The target was an anti-sigma regulatory factor from Eubacteriales. The site addressed by this nanobody was a helical surface with both hydrophobic and charged side chains. All structures and binding effects described here came from computation, and none was measured.

Target sequence: MKSADTVSLCIPLKAEYVSVVRLTASGVASRAGFDIDSIEDIKVALSEVLGKIIENQPSIDRINIDFVLQGDGISVNIDIPESIPDLFNNEEDKFALAIIKSLMDDMEMIRQDHIVITMVKKLGKAV

Starting nanobody: QLQLVESGGGLVQPGGSLRLSCEASGFTLSGLQNYWYRQAPGKQRELVAFIFNPDSIVYADSVKGRFTISRDNAKNTVYLQMNSLRPEDTAIYYCVTAILTDIGSPQYWGKGTPVTVSS

Folding the sequences together gives this model.
């Protein structure tokens, strides 16, 4: 496959819609070839990230999430069209960040006039 | 009907050890997100430890190297082994389980078990 397939969500930024993100992640990760344990890791990581975004009480009412299927795994991109200076940048969020990093293979956060979070999970052919 | 019951707290001297237990009834802990929180008098609650599976364990920096979280699925119990205790560890310790639902990840809290570290 030359270009990566992308599944995009735009959902209300509310706790009750995090389950929609998890269900979508299950479907996309299953199509990407992840086993059940890896799918559960992705779902928990998403719950932590979205939970912390919601806890920071941003003024936005919607959030965009892209699931990018790559040949060697999945990339999850979360675009927050608002600056949240303290998100994952304070003592209280440090624990949540450590949880996310224990579940995913990589996590990056780019801060500009808005925030882009990228989490990567690779397929487990490497042993 | 769903209950988390903590036990094992008490009074201990600095440098001592305690093992906290959290037994669940009405549901199974294996495969769930399990936490220990603590709240000292006059302070906000803080996360102490997290376990999701043997490879997904996280500790607060203040307890790393001294505390160990574990789960015994046969006994449906989560443990917190606390070594090298300090007066700063004095708090009520709460067992917390997050259960994923369609509307979020609600947390169930135990009643807490007090730990006092003093000479």
């Amino acid at each position: 496959m030359k270009s990566a397939d992308t599944v995009s969500l735009c959902i209300p930024l509310k706790a009750e819609y995090v389950s929609v993100v998890r269900l979508t992640a299950s479907g996309v990760a299953s199509r990407a070839g992840f086993d059940i344990d890896s799918i559960e890791d992705i779902k928990v990581a998403l719950s932590e990230v979205l939970g912390k975004i919601i806890e920071n009480q941003p003024s936005i009412d919607r959030i965009n999430i892209d699931f990018v299927l790559q040949g060697d795994g999945i990339s999850v991109n979360i675009d927050i069209p608002e600056s949240i200076p303290d998100l994952f940048n304070n003592e209280e969020d440090k624990f949540a960040l450590a949880i996310i990093k224990s579940l995913m293979d990589d996590m990056e956060m780019i801060r500009q006039d808005h925030i882009v979070i990228t989490m990567v999970k690779k397929l487990g052919k490497a042993v | 009907q769903l209950q988390l019951v903590e036990s094992g707290g008490g009074l201990v001297q600095p440098g001592g050890s305690l093992r906290l237990s959290c037994e669940a009834s009405g549901f199974t802990l294996s495969g769930l997100q399990n936490y220990w929180y603590r709240q000292a008098p006059g302070k906000q609650r803080e996360l102490v430890a997290f376990i999701f599976n043997p490879d997904s364990i996280v500790y607060a920096d203040s307890v790393k190297g001294r505390f160990t979280i574990s789960r015994d699925n046969a006994k449906n119990t989560v443990y917190l082994q606390m070594n090298s205790l300090r007066p700063e560890d004095t708090a009520i310790y709460y067992c917390v389980t997050a259960i994923l639902t369609d509307i979020g990840s609600p947390q169930y809290w135990g009643k807490g078990t007090p730990v006092t570290v003093s000479s």

Numbering is sequential along each chain, with no antibody scheme applied. Every substitution was in the nanobody, and each variant was built on and compared with the reference, meaning the best design up to that point.

Ser105→Glu changed a CDR3 residue that had no lasting contact with the target. With it introduced, the predicted verdict for binding was improvement, and this variant became the reference. Glu105 only grazed target Arg22 and Ser47, but a negative charge near that arginine was plausibly helpful.

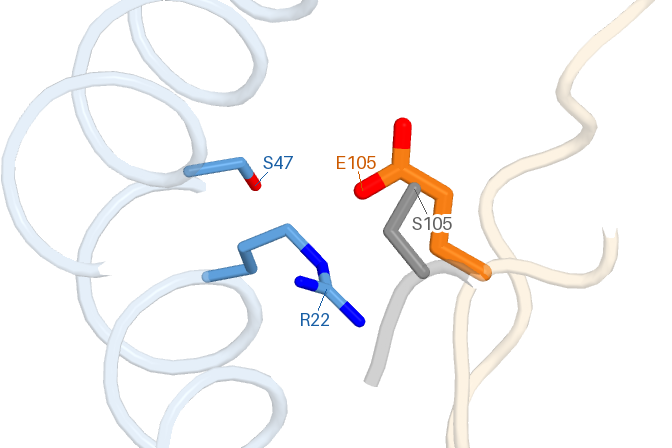
Ser105→Glu, with the old side chain in gray, the new one in orange and target Arg22 and Ser47 in blue. Dashes in these pictures mark polar contacts in a single prediction; some don't hold up in repeat predictions, and the text doesn't count them.

Thr101→Glu and Asp102→Val altered CDR3 where the threonine brushed target Arg22 and the aspartate brushed target Ser19 and Leu23. Judged against the reference, the pair diminished predicted binding. Glu101 just reached target Ser19, Val102 had no regular partner, and nanobody Leu100 stopped packing against target Lys43. The loop probably sat less snugly.

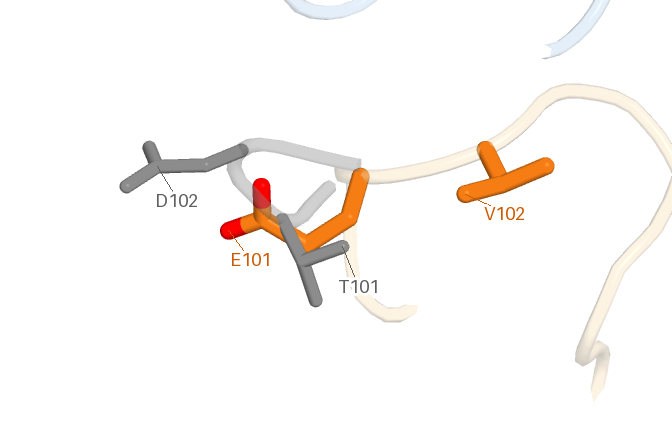
Thr101→Glu and Asp102→Val, with the previous nanobody superimposed on the new pose.

Phe50→Met and Leu100→Phe replaced a CDR2 ring resting on target Phe95 and Ile99 and a CDR3 leucine lying against target Arg22, Lys43 and Val44. Their expected effect on binding was a large impairment. The nanobody could not be placed reliably, so there were no new contacts to interpret. Either the lost ring or the added bulk could have been responsible.

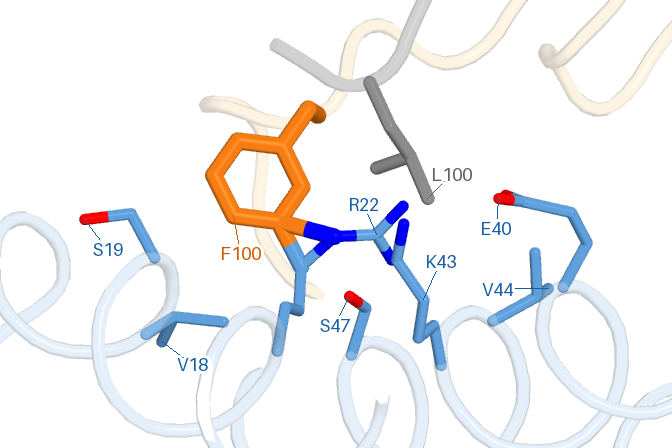
Leu100→Phe among target residues including Arg22, Lys43, Val44 and Ser47.

Asp55→Arg and Ser56→Ala came together in CDR2, where the aspartate had no consistent partner and the serine hydrogen-bonded to the backbone of target Ser102. The model output was improved binding, and both were carried forward. Arg55 lightly touched target Asp41 and Ser102, while Ala56 packed against target Leu103. A positive charge near an aspartate and a methyl group against a leucine both made chemical sense, though neither was tested alone.

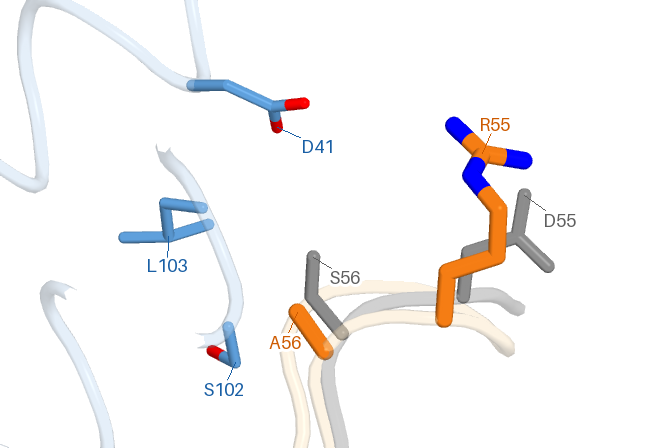
Asp55→Arg and Ser56→Ala beside target Asp41, Ser102 and Leu103.

Phe50→Leu and Phe52→His changed both CDR2 phenylalanines, the first lying on target Phe95 and Ile99 and the second on target Glu40, Val44 and Leu103. With these in place, the computed verdict was severe impairment, and no dependable pose emerged. Leucine is smaller and histidine more polar, so the pair probably gave up too much hydrophobic packing.

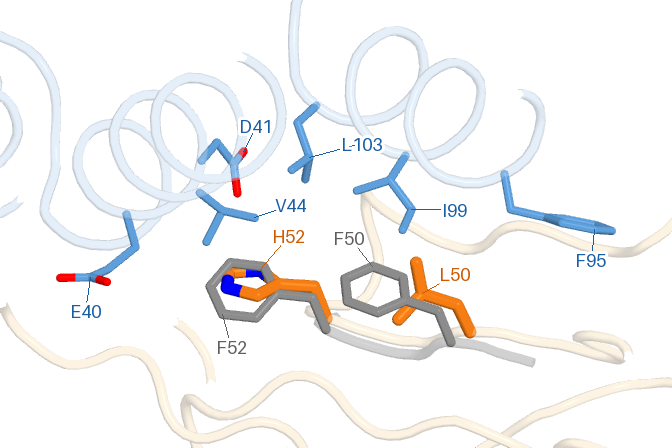
Phe50→Leu and Phe52→His with target Glu40, Asp41, Val44, Phe95, Ile99 and Leu103.

Phe50→Leu alone removed the ring next to target Phe95 and Ile99. Against the reference, it greatly diminished predicted binding and left the pose uncertain. Hydrophobicity by itself was apparently insufficient here, perhaps because leucine lacks the reach and flat face of a ring.

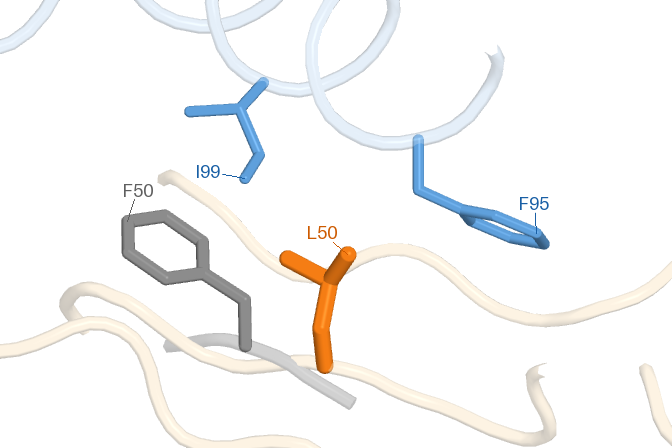
Phe50→Leu next to target Phe95 and Ile99.

Gln33→Pro and Glu105→Gln involved a CDR1 glutamine packed against target Val44 and a glutamate that, in this reference, skimmed target Ser47. The forecast for binding was probable impairment. Pro33 still met target Val44, and Gln105 grazed target Glu55. Those contacts explained little, though proline's backbone restriction or the missing charge might have mattered.

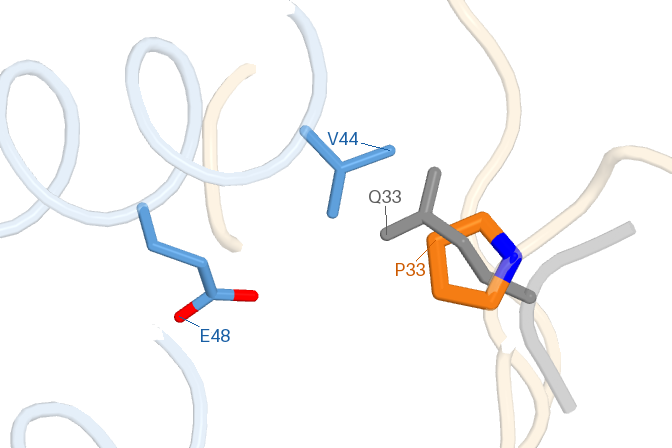
Gln33→Pro near target Val44 and Glu48.

Thr101→Trp and Ile103→Gln replaced a threonine with a backbone hydrogen bond to target Arg22 and an isoleucine in marginal contact with target Ser19. The model returned impaired binding. Trp101 lay against target Val18, Arg22 and Ser47, but Gln103 found no stable partner and nanobody Leu100 lost its packing on target Arg22. The bulky ring may have made its contacts at the expense of the loop's existing fit.

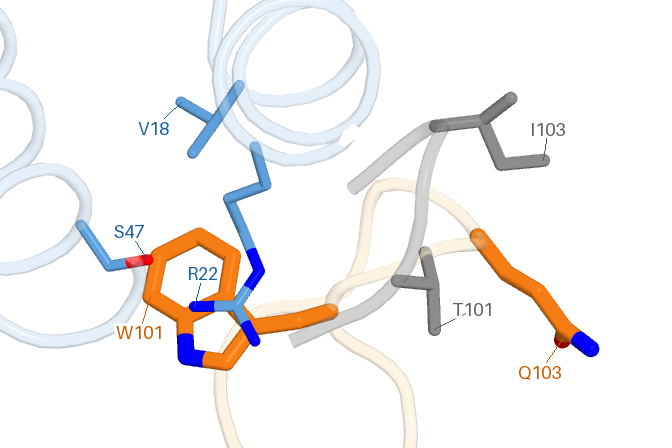
Thr101→Trp and Ile103→Gln with target Val18, Arg22 and Ser47, the previous nanobody overlaid on the new pose.

Gln33→Phe and Asn53→Ala changed the glutamine on target Val44 and a CDR2 asparagine hydrogen-bonded to target Asp41. Once both were introduced, the prediction was a large impairment, without a trustworthy pose. Crowding by the ring and loss of the hydrogen bond were both possible causes.

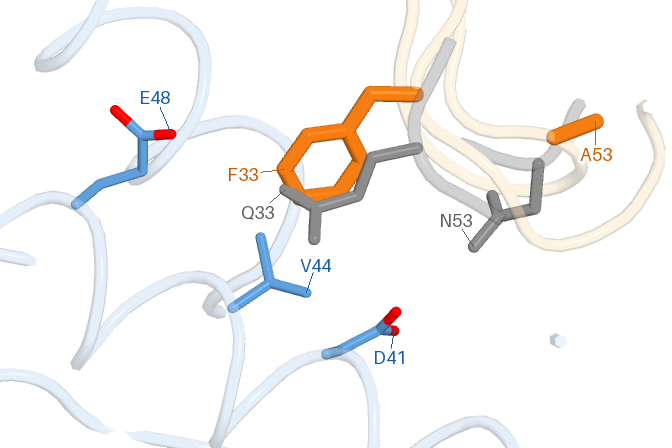
Gln33→Phe and Asn53→Ala with target Asp41, Val44 and Glu48.

Asp102→Gly and Gly104→Ser affected the aspartate that brushed target Ser19 and Leu23 and a glycine with a backbone hydrogen bond to target Arg22. Compared with the reference, they weakened modelled binding. Gly102 and Ser104 made only glancing contact with target Ser19 and Ala15, respectively, and nanobody Thr101 also lost its backbone bond to target Arg22. Moving the glycine probably changed the loop's preferred shape.

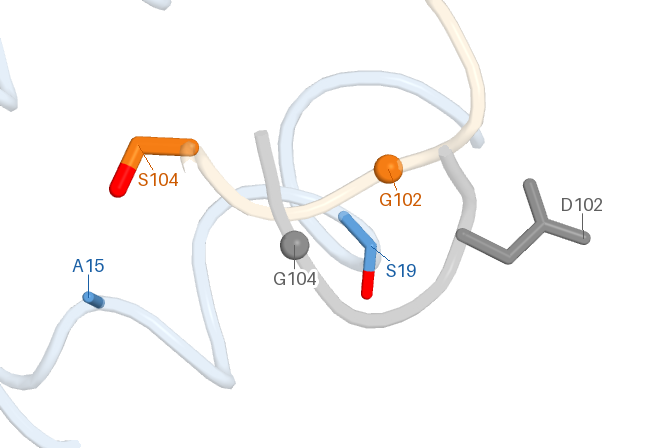
Asp102→Gly and Gly104→Ser near target Ala15 and Ser19, with the previous nanobody fitted onto the new pose.

Ala56→Ile enlarged the side chain sitting against target Leu103. Its expected effect on binding was severe impairment, and no pose could be assigned with confidence. A branched side chain was likely too big for a space that had accommodated serine and alanine.

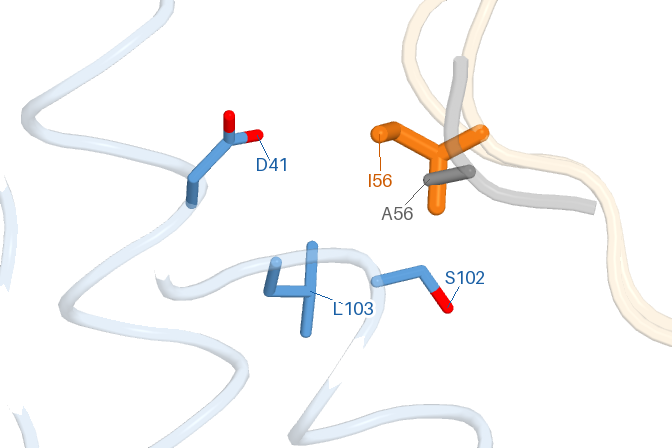
Ala56→Ile beside target Asp41, Ser102 and Leu103.

Ala98→Val and Gly104→Asp changed a CDR3 alanine with no persistent target contact and the glycine bonded to target Arg22. The model output was greatly improved binding, and both joined the reference. Val98 still had no regular target partner, and Asp104 kept the backbone hydrogen bond. Nearby, nanobody Leu100 gained packing against target Ser47, and nanobody Glu105 now lay against target Arg22 and formed a salt bridge with it. The pair may have settled CDR3 into a better shape, but their contributions could not be separated.

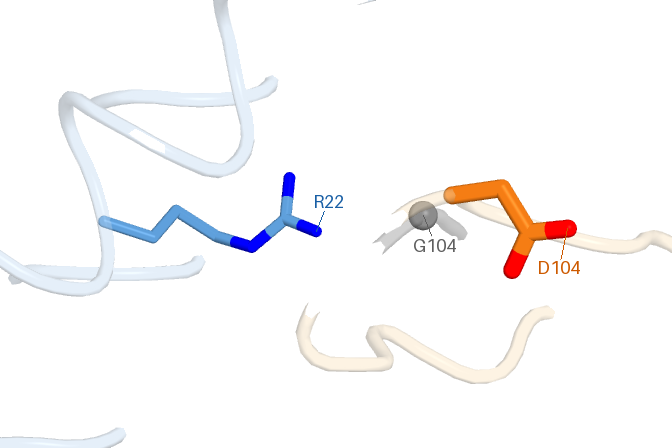
Gly104→Asp with target Arg22.

Tyr35→Asn and Ala56→Gln replaced a CDR1 tyrosine that hydrogen-bonded to target Glu48 and leaned on target Ile99, along with the alanine against target Leu103. With both introduced, the computed verdict was a large impairment, and the binding mode was unresolved. Asparagine was probably too short to stand in for tyrosine, while glutamine may have crowded position 56.

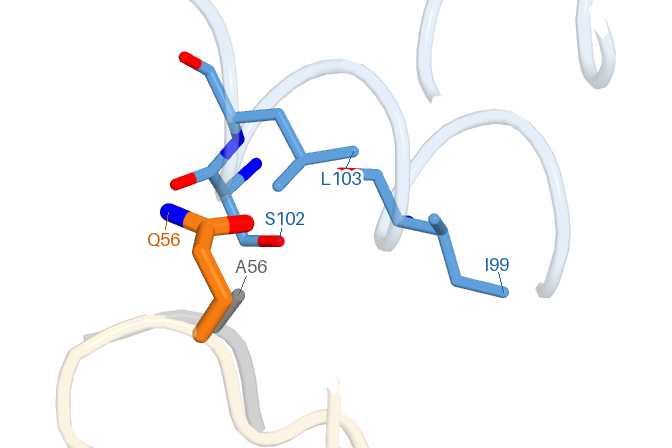
Ala56→Gln near target Ile99, Ser102 and Leu103, with the variant superimposed on the earlier design's pose.

Gln33→Ile and Leu100→Asp altered the glutamine on target Val44 and the leucine now nestled among target Arg22, Val44 and Ser47. Judged against the reference, they sharply diminished predicted binding. The pose shifted, and although Ile33 still met target Val44, Asp100 held no steady contact. Nanobody Asp102 lost its backbone bond to target Ser19 and its packing on target Leu23. Putting a short, charged side chain in a packing position was the likelier problem, though it was not isolated.

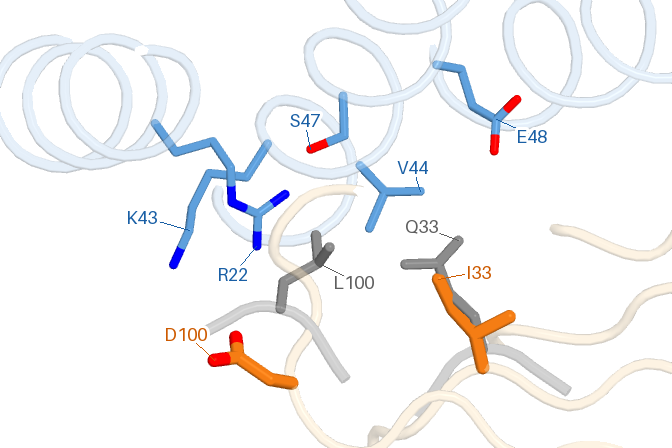
Gln33→Ile and Leu100→Asp with target Arg22, Lys43, Val44, Ser47 and Glu48.

Phe50→Ile and Phe52→Arg removed the ring on target Phe95 and Ile99 and the ring on target Glu40, Asp41, Val44 and Leu103. The forecast for binding was a large impairment. Ile50 reached only target Ile99. Arg52 packed against target Glu40 and Val44 and formed a salt bridge with target Asp41, but missed target Leu103. Nanobody Gln33 also lost its packing on target Val44, and nanobody Tyr35 its bond to target Glu48. The new charge pair apparently could not repay those losses.

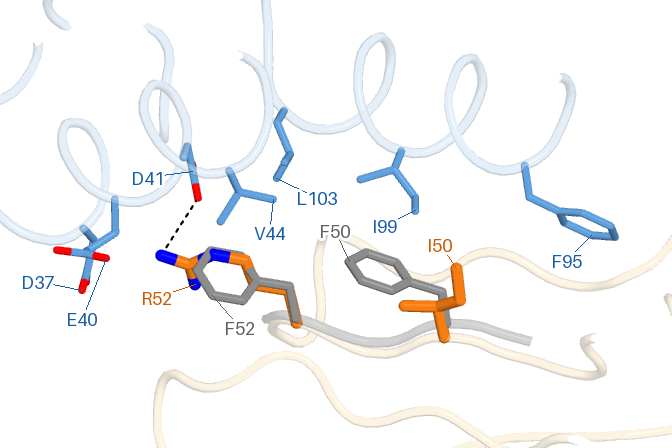
Phe50→Ile and Phe52→Arg among target residues including Asp41, Val44, Phe95, Ile99 and Leu103.

Phe50→Leu was tried again on the updated reference, where the ring still rested on target Phe95 and Ile99. The model returned greatly impaired binding and no reliable placement. The revised CDR3 evidently did not compensate for the missing ring.

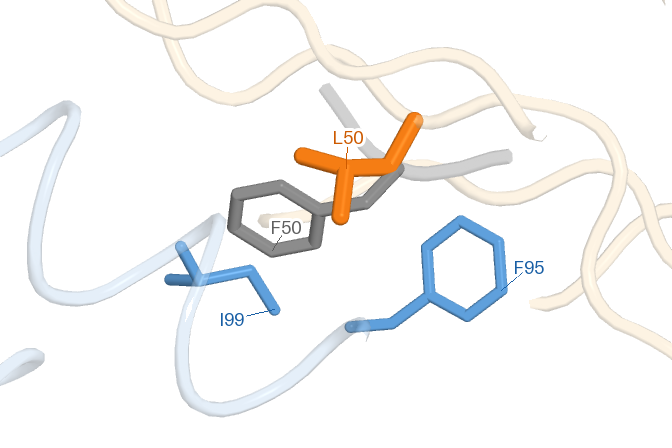
Phe50→Leu with target Phe95 and Ile99.

Phe52→Leu and Glu105→Arg replaced the ring spanning target Glu40, Asp41, Val44 and Leu103 and the glutamate that paired with target Arg22 and hydrogen-bonded to target Ser47. With these introduced, the predicted verdict was severe impairment. Leu52 retained only target Val44, and Arg105 formed a salt bridge with target Glu48. Nanobody Leu100 traded target Ser47 for target Lys43. Reduced CDR2 packing and the loss of the original charge pair could both have contributed.

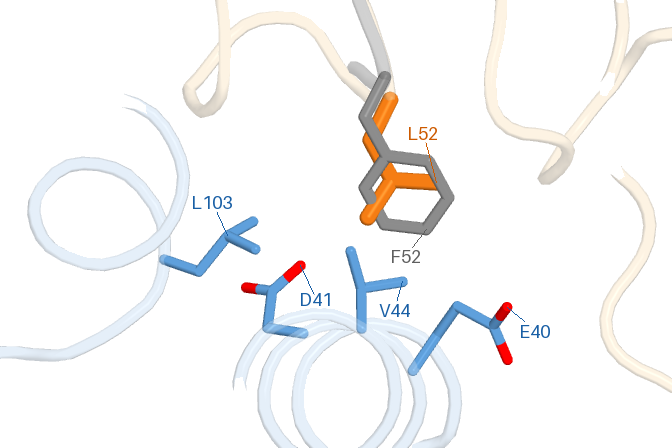
Phe52→Leu with target Glu40, Asp41, Val44 and Leu103.

The best design overall carried Asp55→Arg, Ser56→Ala, Ala98→Val, Gly104→Asp and Ser105→Glu. It was predicted to bind far better than the start, with a confidently modelled interface.

Final nanobody: QLQLVESGGGLVQPGGSLRLSCEASGFTLSGLQNYWYRQAPGKQRELVAFIFNPRAIVYADSVKGRFTISRDNAKNTVYLQMNSLRPEDTAIYYCVTVILTDIDEPQYWGKGTPVTVSS

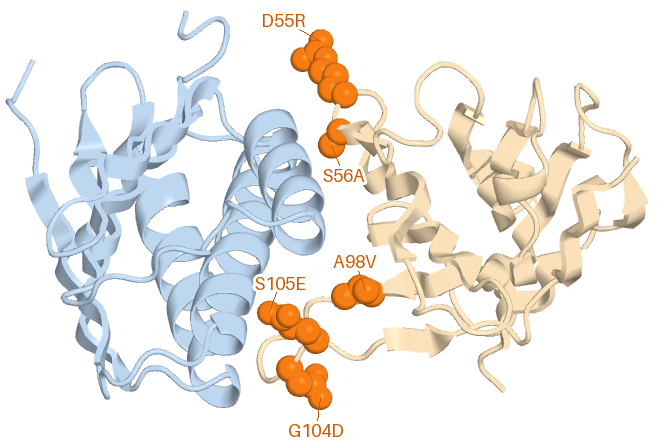
The whole final complex, with the target in pale blue, the nanobody in pale orange and side chains that differ from the start as orange spheres.

For this target, the predictions favored aromatic packing from CDR2, with nanobody Phe50 on target Phe95 and Ile99, and nanobody Phe52 on target Val44 and Leu103. The case for Phe50 was firmer, because Phe52 was only changed in pairs. Nanobody Leu47, Val58 and Ala60 added hydrophobic contact around target Phe95 but were never varied. Position 56 did best with a small alanine, accompanied by Arg55, while nanobody Tyr35 and Asn53 supplied hydrogen bonds to target Glu48 and Asp41.

In CDR3, the predictions favored a loop fitted around target Arg22, with hydrophobic Leu100, backbone hydrogen bonds at positions 101 and 104, the Val98 and Asp104 pair, and an acidic Glu105. They argued most directly against leucine at 50 and bulk at 56. On the weaker evidence of paired substitutions, they also discouraged aspartate at 100, removing the negative charge at 105, and trading established packing for a new salt bridge.